Scientist: The target is the addiction module toxin RelE: MSEASGYKPIVWVASTKRDLKEMPEDIQDEVGYALEQVQRGETPDSAEPLHGKLSGVFEIKADDEDGATYRTIYTTKIGDVIYALDAFKKKSKTGLSTPKTDLDRVEQRLKWAREHHAKQK

The starting minibinder is: MIEKYYKKLEENDLVIDYEEFAEELVKEGLSIEEIQELFEDFVERMYKAGKLSKQDYENHKFNIPMAIDMLKQ

Backbone model:
Amino acid sequence: MSEASGYKPIVWVASTKRDLKEMPEDIQDEVGYALEQVQRGETPDSAEPLHGKLSGVFEIKADDEDGATYRTIYTTKIGDVIYALDAFKKKSKTGLSTPKTDLDRVEQRLKWAREHHAKQK
Amino acid sequence: MIEKYYKKLEENDLVIDYEEFAEELVKEGLSIEEIQELFEDFVERMYKAGKLSKQDYENHKFNIPMAIDMLKQ
Repeated sequence: MSEASGYKPIVWVASTKRDLKEMPEDIQDEVGYALEQVQRGETPDSAEPLHGKLSGVFEIKADDEDGATYRTIYTTKIGDVIYALDAFKKKSKTGLSTPKTDLDRVEQRLKWAREHHAKQK
Repeated sequence: MIEKYYKKLEENDLVIDYEEFAEELVKEGLSIEEIQELFEDFVERMYKAGKLSKQDYENHKFNIPMAIDMLKQ
């Protein structure tokens, strides 16, 4: 395996890497493959953009064999790195979800990443 | 005290939850300033010892100030 020119590193925010490693192995493999595509400057088919206050942020969705959905949240819009902002299992299986509570932590981490990058100038 | 976090680093594949770490140290009576110095010294020592790649080192340095700021709230 060789690293191509322009291959972006990942900064794992807070507990995100640990949270992903605690997911099922097939989910870790699927998300890892998708994140490698992001590192090469691609947008994986499993990734969808978020909107509003989270404009510029994407989520990778991966389903396990039982139909549970796992989400990994990232952005490429801050500097020359990928920030992996959060990784979690969707809490609702019936379409009733608490996406706002799931996304509050993402929003905080995004704000931190933006503020940290601004201080690097 | 610091030795258990060396063990956590090895057990967790170079991953440390600095927010959890900091909460434990507050319970042990350390000030925010002492915790910040301890985290910064820990990361520098681990990097110098060859236990962290450059990328891992930079990732840890990114996460430490965030954890410290959370304590100030």

Colleague: All structures and binding changes here are computed predictions, unconfirmed by measurement.

Scientist: Binder P65, in helix 4, rests against target W112. What is the expected effect of P65Y?

Colleague: It is expected to diminish binding. Y65 hydrogen-bonds to target K119, and binder M70 replaces D69 against target W112. Those exchanges don't clearly explain the loss. The starting design remains the incumbent.

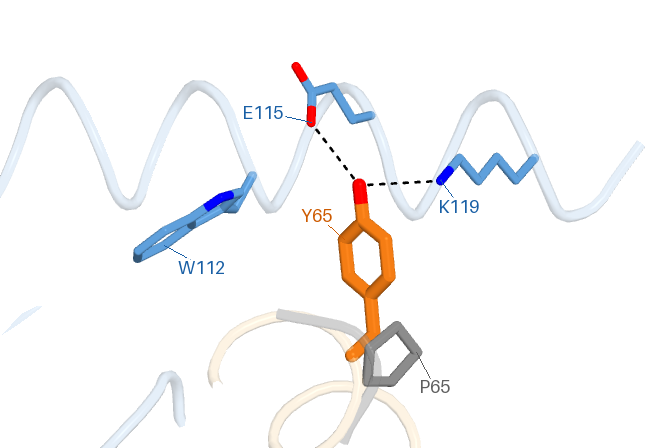
P65Y, with the old side chain gray, the new one orange, and target W112, E115 and K119 blue. Only one of the repeated predictions is pictured each time, with dashes for its possible hydrogen bonds; the text goes by what most predictions agree on, which may be fewer bonds.

Scientist: In the same helix, N59 touches target V11 and W12 and bonds to W12's backbone. Binder F62 contacts target V11, V13, Y83, W112, A113 and H116, while binder M66 meets target V13, A14 and W112. Would N59W, F62I and M66W together make the binder better?

Colleague: Probably not; it looks far worse, with no reliable placement on RelE. Two bulky tryptophans and a lost phenyl ring may spoil the fit, but no edit can be singled out.

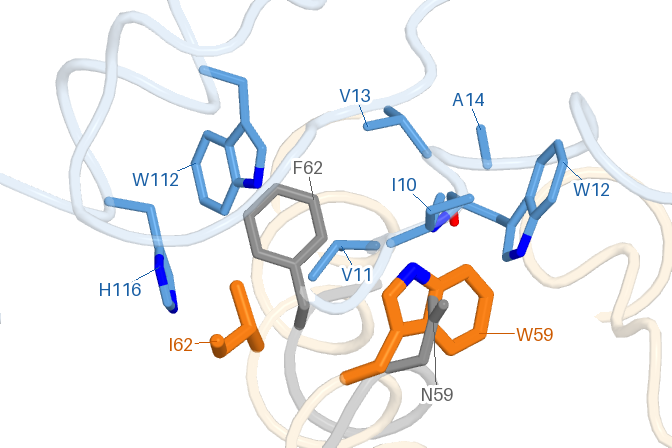
F62I and N59W overlaid on the earlier pose, near target V11, W12, V13, W112 and H116.

Scientist: Back at binder P65, against target W112, what does P65N do to affinity?

Colleague: It raises predicted affinity, and this variant becomes the incumbent. N65 still touches target W112, though binder D69 no longer does. Removing proline may suit the helix, but tyrosine removes it too, so that cannot be the whole explanation.

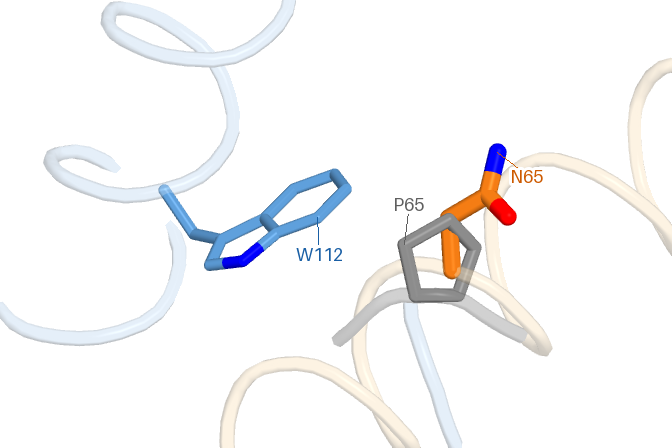
P65N beside target W112.

Scientist: Binder loop residue D13 grazes target K21, E19 in helix 2 has no steady contact, and N59 bonds to target W12's backbone. With D13T, E19D and N59R, would binding suffer?

Colleague: Yes, severely, in the prediction, and no dependable complex emerges. Arginine may be too long for that backbone bond, although the other edits could contribute.

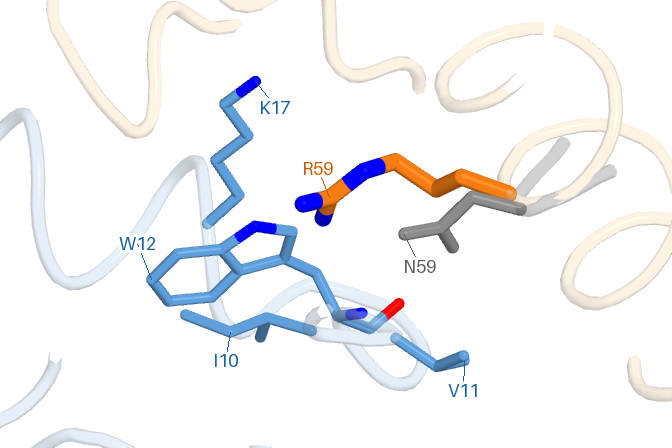
N59R overlaid on the earlier pose, with target I10, V11, W12 and K17.

Scientist: Binder loop residue D17 touches target S15 and forms a salt bridge with R18. In helix 4, Q55 touches target P9 and bonds to I10's backbone, as binder N59 does to W12's. Would D17A, Q55E and N59D make binding worse or better?

Colleague: Much worse, as modelled, with no trustworthy bound arrangement. The edits remove a salt-bridging charge and turn two amides into carboxylates, which cannot donate hydrogen bonds. Any of these might matter.

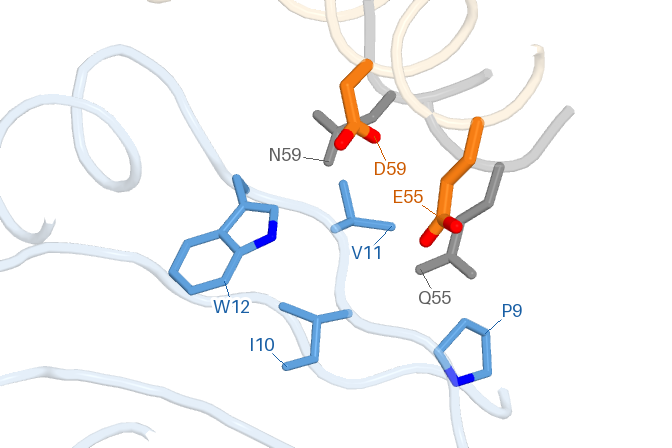
N59D and Q55E with target P9, I10, V11 and W12.

Scientist: Binder N63, in helix 4, touches target V13 and bonds to the backbone of W12 and A14. What should I expect from N63H?

Colleague: Expect sharply diminished binding, with the binder's position unresolved. A histidine ring probably cannot match the geometry that lets a small amide bridge both backbone sites.

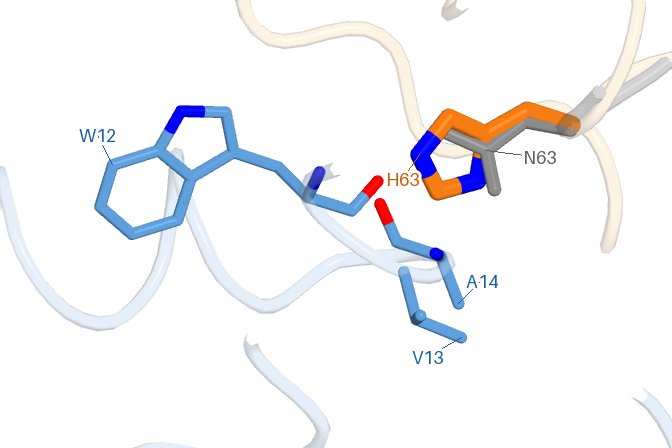
N63H overlaid on the earlier pose, with target W12, V13 and A14.

Scientist: Binder M66 lies against target V13 and W112. Would M66V improve the design?

Colleague: Probably, yes, and it joins P65N in the incumbent. V66 keeps only target W112. Binder N63 gains packing against target A14, and binder M70 against W112. Binder N59, F62 and N65 lose packing against target W12, Y83 and W112, respectively. A compact hydrophobic side chain may let the helix settle more favorably.

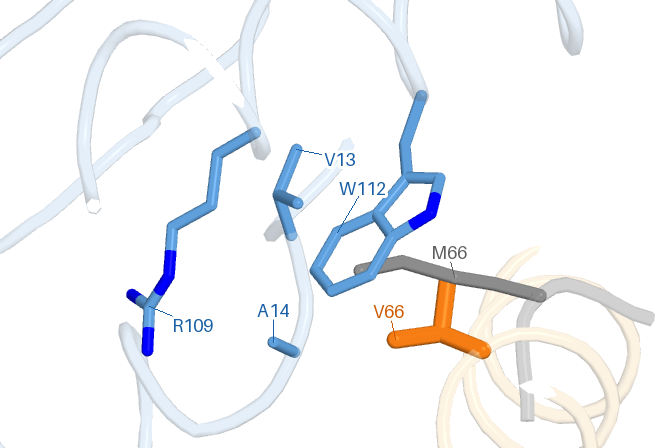
M66V with target V13, A14, R109 and W112.

Scientist: Binder N63 now rests on target A14 and keeps its backbone bonds. What does N63G do to affinity?

Colleague: It greatly reduces predicted affinity, leaving no credible docking. Glycine has no side chain to make those bonds and may also loosen the helix.

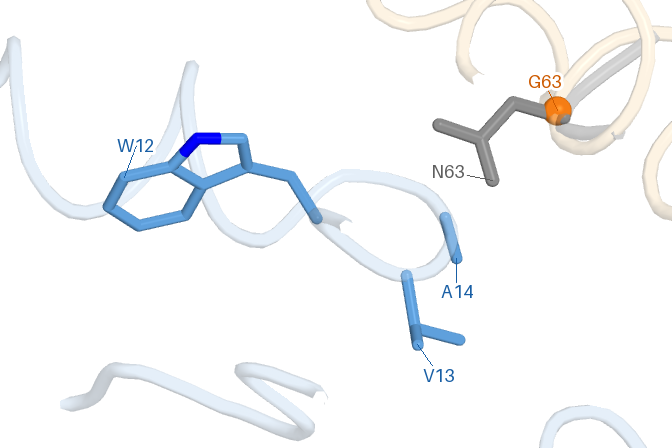
N63G overlaid on the earlier pose, with target W12, V13 and A14.

Scientist: Binder N12 sits in a loop without any lasting target contact. Would binding suffer with N12D?

Colleague: Yes, it is predicted to suffer badly. D12 makes no lasting contact either, so the contacts don't explain this result.

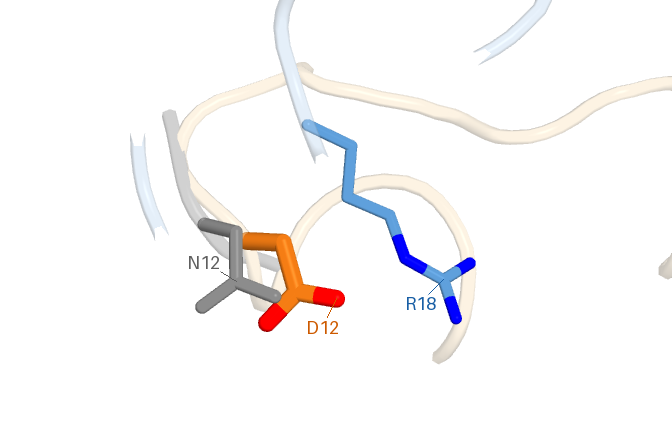
N12D with target R18.

Scientist: Binder N59 touches target V11 and bonds to W12's backbone. Would N59G be worse or better?

Colleague: Far worse in the prediction, with no clear binding position. This edit isolates N59 and suggests that its side chain anchors the helix to the target strand, though glycine's flexibility could add to the damage.

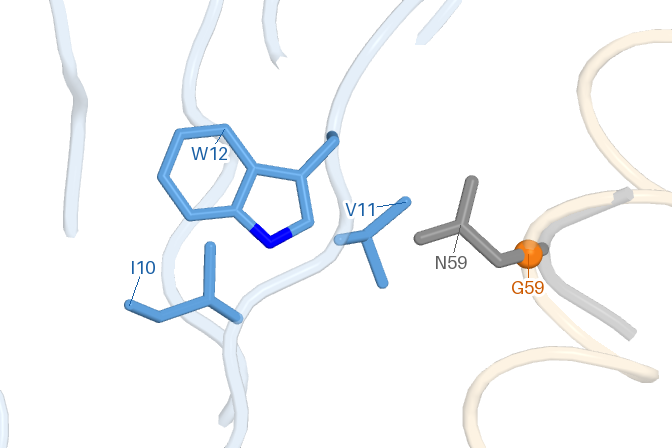
N59G with target I10, V11 and W12.

Scientist: Binder A49, in helix 3, and N65 currently lack steady contacts, while Q55 meets target P9 and the I10 backbone. What is the expected effect of A49E, Q55E and N65Y?

Colleague: They are expected to enhance binding, and all three enter the incumbent. E49 has no steady contact, E55 loses the backbone bond and only brushes target P9, and Y65 hydrogen-bonds to target E115. Binder V66 also reaches target A14, and binder D69 bonds to target W112. These gains may outweigh the loss, but no single edit gets the credit. Tyrosine at 65 fares poorly in the starting design, so its value may depend on its neighbors.

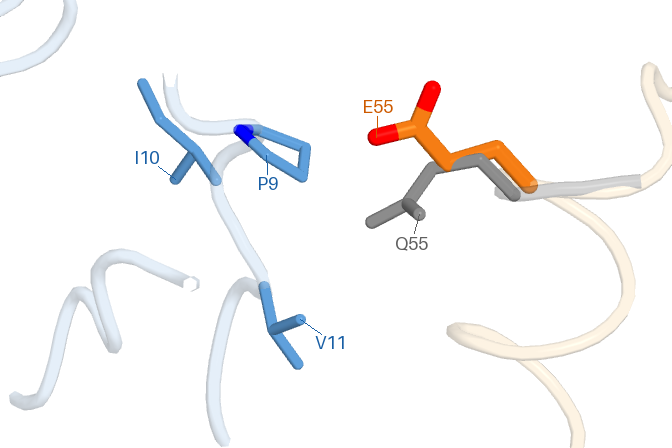
Q55E with target P9, I10 and V11.

Scientist: Binder D17 contacts target S15 and pairs with the charge of R18. Would D17S make the binder better?

Colleague: Probably not; it looks much worse. S17 only skims those residues, and binder V66 leaves target A14. New bonds from binder E19 to target S15's backbone and binder Y65 to target K119 apparently cannot replace the salt bridge.

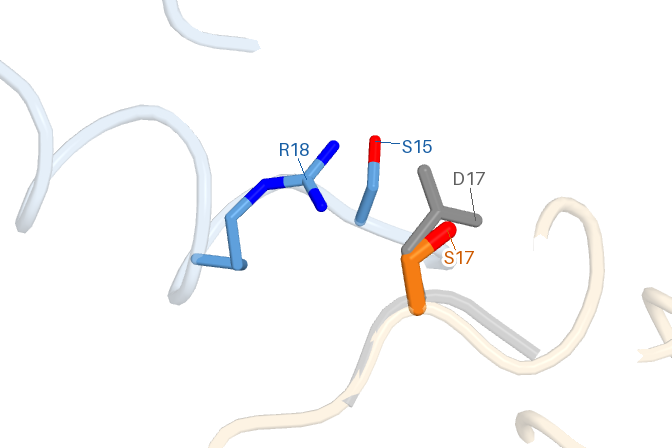
D17S with target S15 and R18.

Scientist: Binder E20, in helix 2, also forms a salt bridge with target R18, while binder Y65 and D69 bond to target E115 and W112, respectively. What do E20Y, Y65E and D69M do to affinity?

Colleague: They reduce it, as computed. E65 pairs with target K119 and M69 lies against target W112, but Y20 finds no steady partner. Binder N12 now touches target R18, binder D17 loses its salt bridge, and V66 leaves target A14. Depriving R18 of its acidic partners is a plausible cause, though the edits aren't separated.

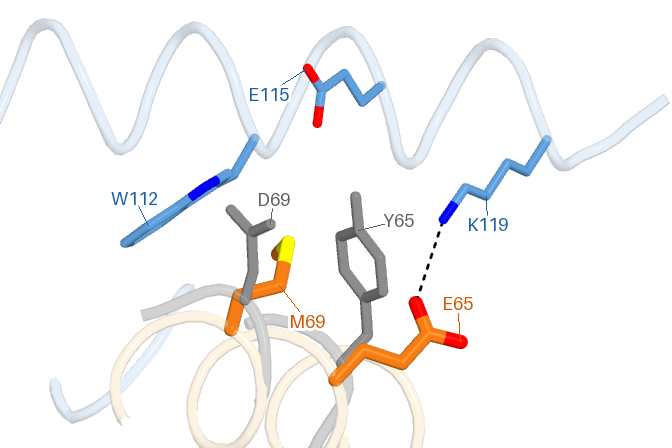
Y65E and D69M with target W112, E115 and K119.

Scientist: Binder N59 holds target V11 and W12, binder Y65 bonds to target E115, and the binder's terminal Q73 grazes target Q108 and W112. Would binding suffer with N59H, Y65F and Q73N?

Colleague: Yes, the predicted loss is large, and the complex is too uncertain to show contacts. Replacing N59 is a likely cause, but losing tyrosine's hydroxyl or shortening the terminal side chain may contribute.

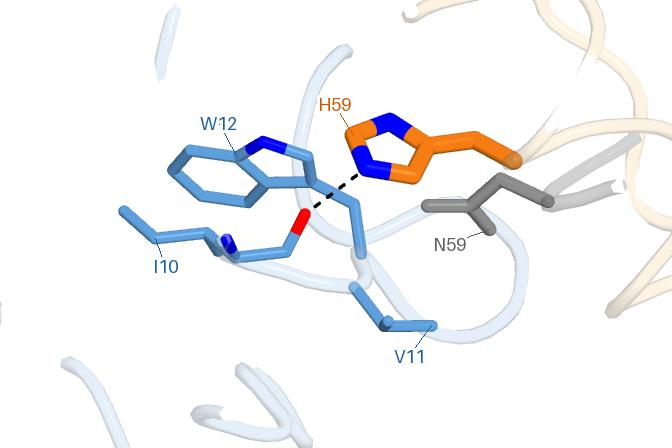
N59H with target I10, V11 and W12.

Scientist: Binder E55 lightly touches target P9, as binder Q73 does target Q108 and W112. Binder N63 bridges the target backbone at W12 and A14. Would E55M, N63D and Q73M be worse or better?

Colleague: Much worse, by prediction, without a convincing bound structure. Aspartate has asparagine's size but lacks its hydrogen-bond donor, which may break the bridge. The methionines' share is unknown.

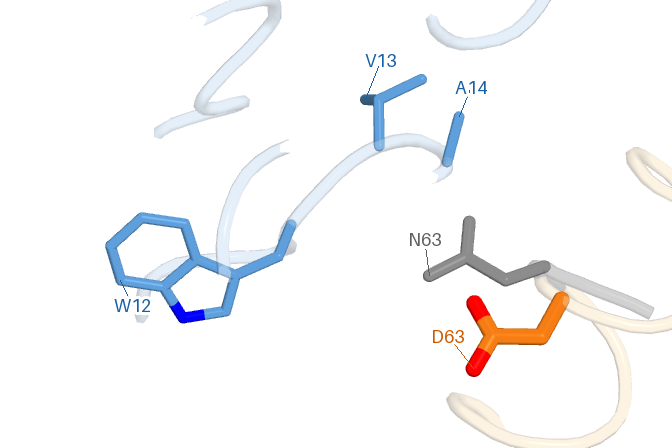
N63D with target W12, V13 and A14.

Scientist: Returning to binder D17, beside target S15 and paired with R18, what should I expect from D17F?

Colleague: Expect greatly diminished binding. F17 lies against target A14, S15 and R18, but cannot form a salt bridge. Binder E55 gains packing with target P9, and binder F62 with target Y83 and A113, while binder N63 and V66 lose theirs with target A14. Added packing seems a poor substitute for the charge.

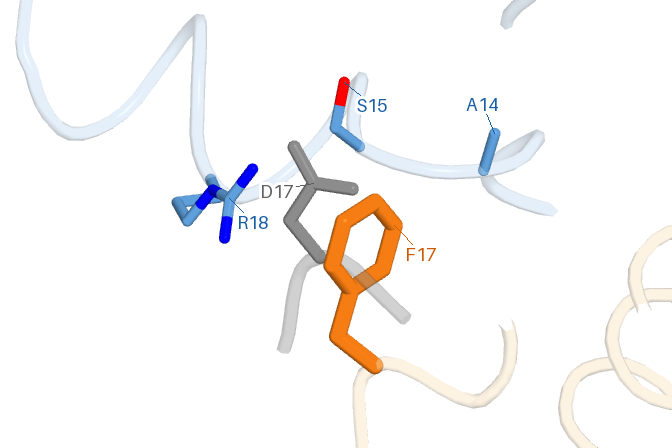
D17F with target A14, S15 and R18.

Scientist: Would D17L, replacing that same partner of target R18, improve the binder?

Colleague: Probably not; it looks far worse. L17 makes no persistent contact, and the shifts elsewhere match those with phenylalanine. Small polar, aromatic and aliphatic replacements all fare badly, which points to the negative charge.

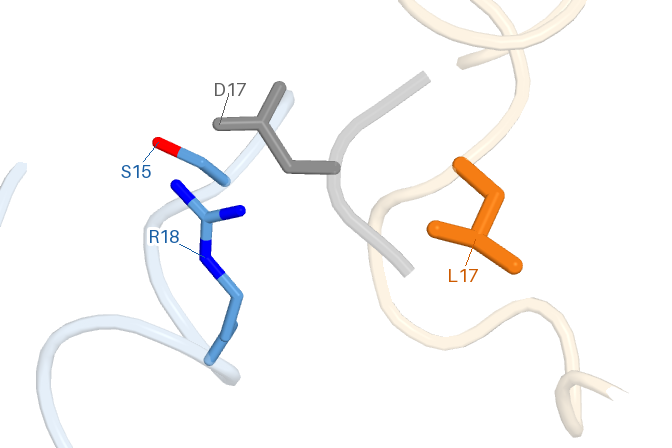
D17L with target S15 and R18.

Scientist: Binder F62 now nestles among target V11, V13, W112 and H116, with binder D17 and N63 holding target R18 and the W12 and A14 backbone, respectively. What do D17Q, F62W and N63E do to affinity?

Colleague: They cut predicted affinity sharply, and the binder cannot be placed reliably. The lost charge at 17, larger ring at 62 and missing donor at 63 could each be responsible.

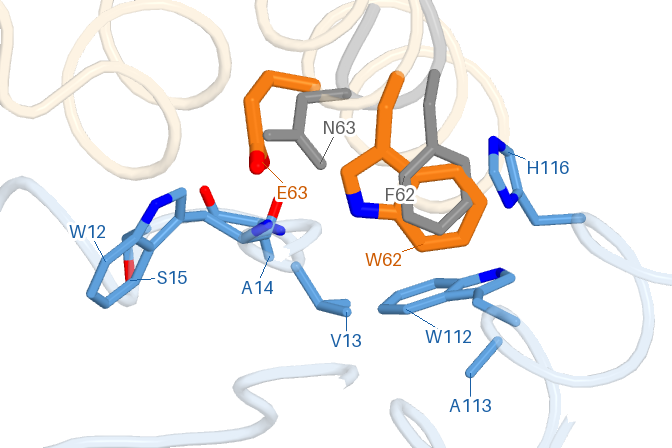
F62W and N63E overlaid on the earlier pose, near target W12, V13, A14, W112 and H116.

Scientist: Binder N59 touches target V11 and W12 and bonds to the latter's backbone. Would binding suffer with N59S?

Colleague: Yes, heavily, as modelled. S59 keeps the bond and contact with target W12 but loses V11. Binder E55 touches and bonds to target I10, and binder D56 pairs with target K17. Meanwhile binder V15 loses packing with K17, and binder D17 with target S15 and R18. A backbone bond alone seems insufficient; asparagine's reach may set how the whole binder sits.

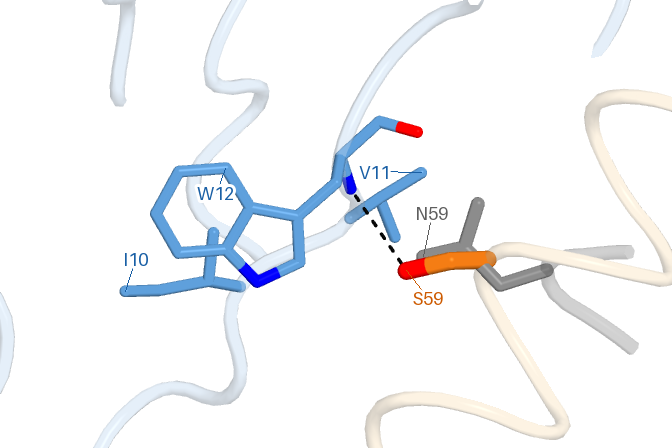
N59S with target I10, V11 and W12.

Scientist: Which design is best overall?

Colleague: The incumbent carrying A49E, Q55E, M66V and P65Y, reached by way of N65. It is predicted to bind far better than the start, with a confidently modelled interface: MIEKYYKKLEENDLVIDYEEFAEELVKEGLSIEEIQELFEDFVERMYKEGKLSKEDYENHKFNIYVAIDMLKQ

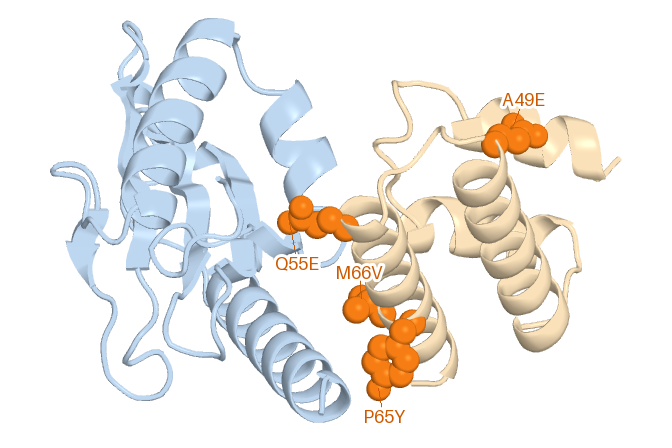
The final complex, with the target pale blue, the binder pale orange, and side chains that differ from the start as orange spheres.

Scientist: What does this target want from a binder?

Colleague: The predictions favor asparagines at binder positions 59 and 63, whose short amides bond to the target backbone at W12 and A14. They also favor acidic partners for target R18: binder D17 most clearly, and E20 on weaker evidence. Beside them, binder V15 lies against target K17, R18 and K21.

For hydrophobic contact, the favored design keeps F62 between the target's strand and helix, although that residue is never edited alone, and sets a compact V66, along with M70, against target W112. Binder Y65 and D69 add hydrogen bonds to target E115 and W112, with the choice at 65 appearing to depend on context.

The predictions argue against replacing N59 or N63, neutralizing D17, or making N12D, whose cost is unexplained. Extra contacts elsewhere do not appear to compensate for disturbing the asparagines or the salt bridge at 17.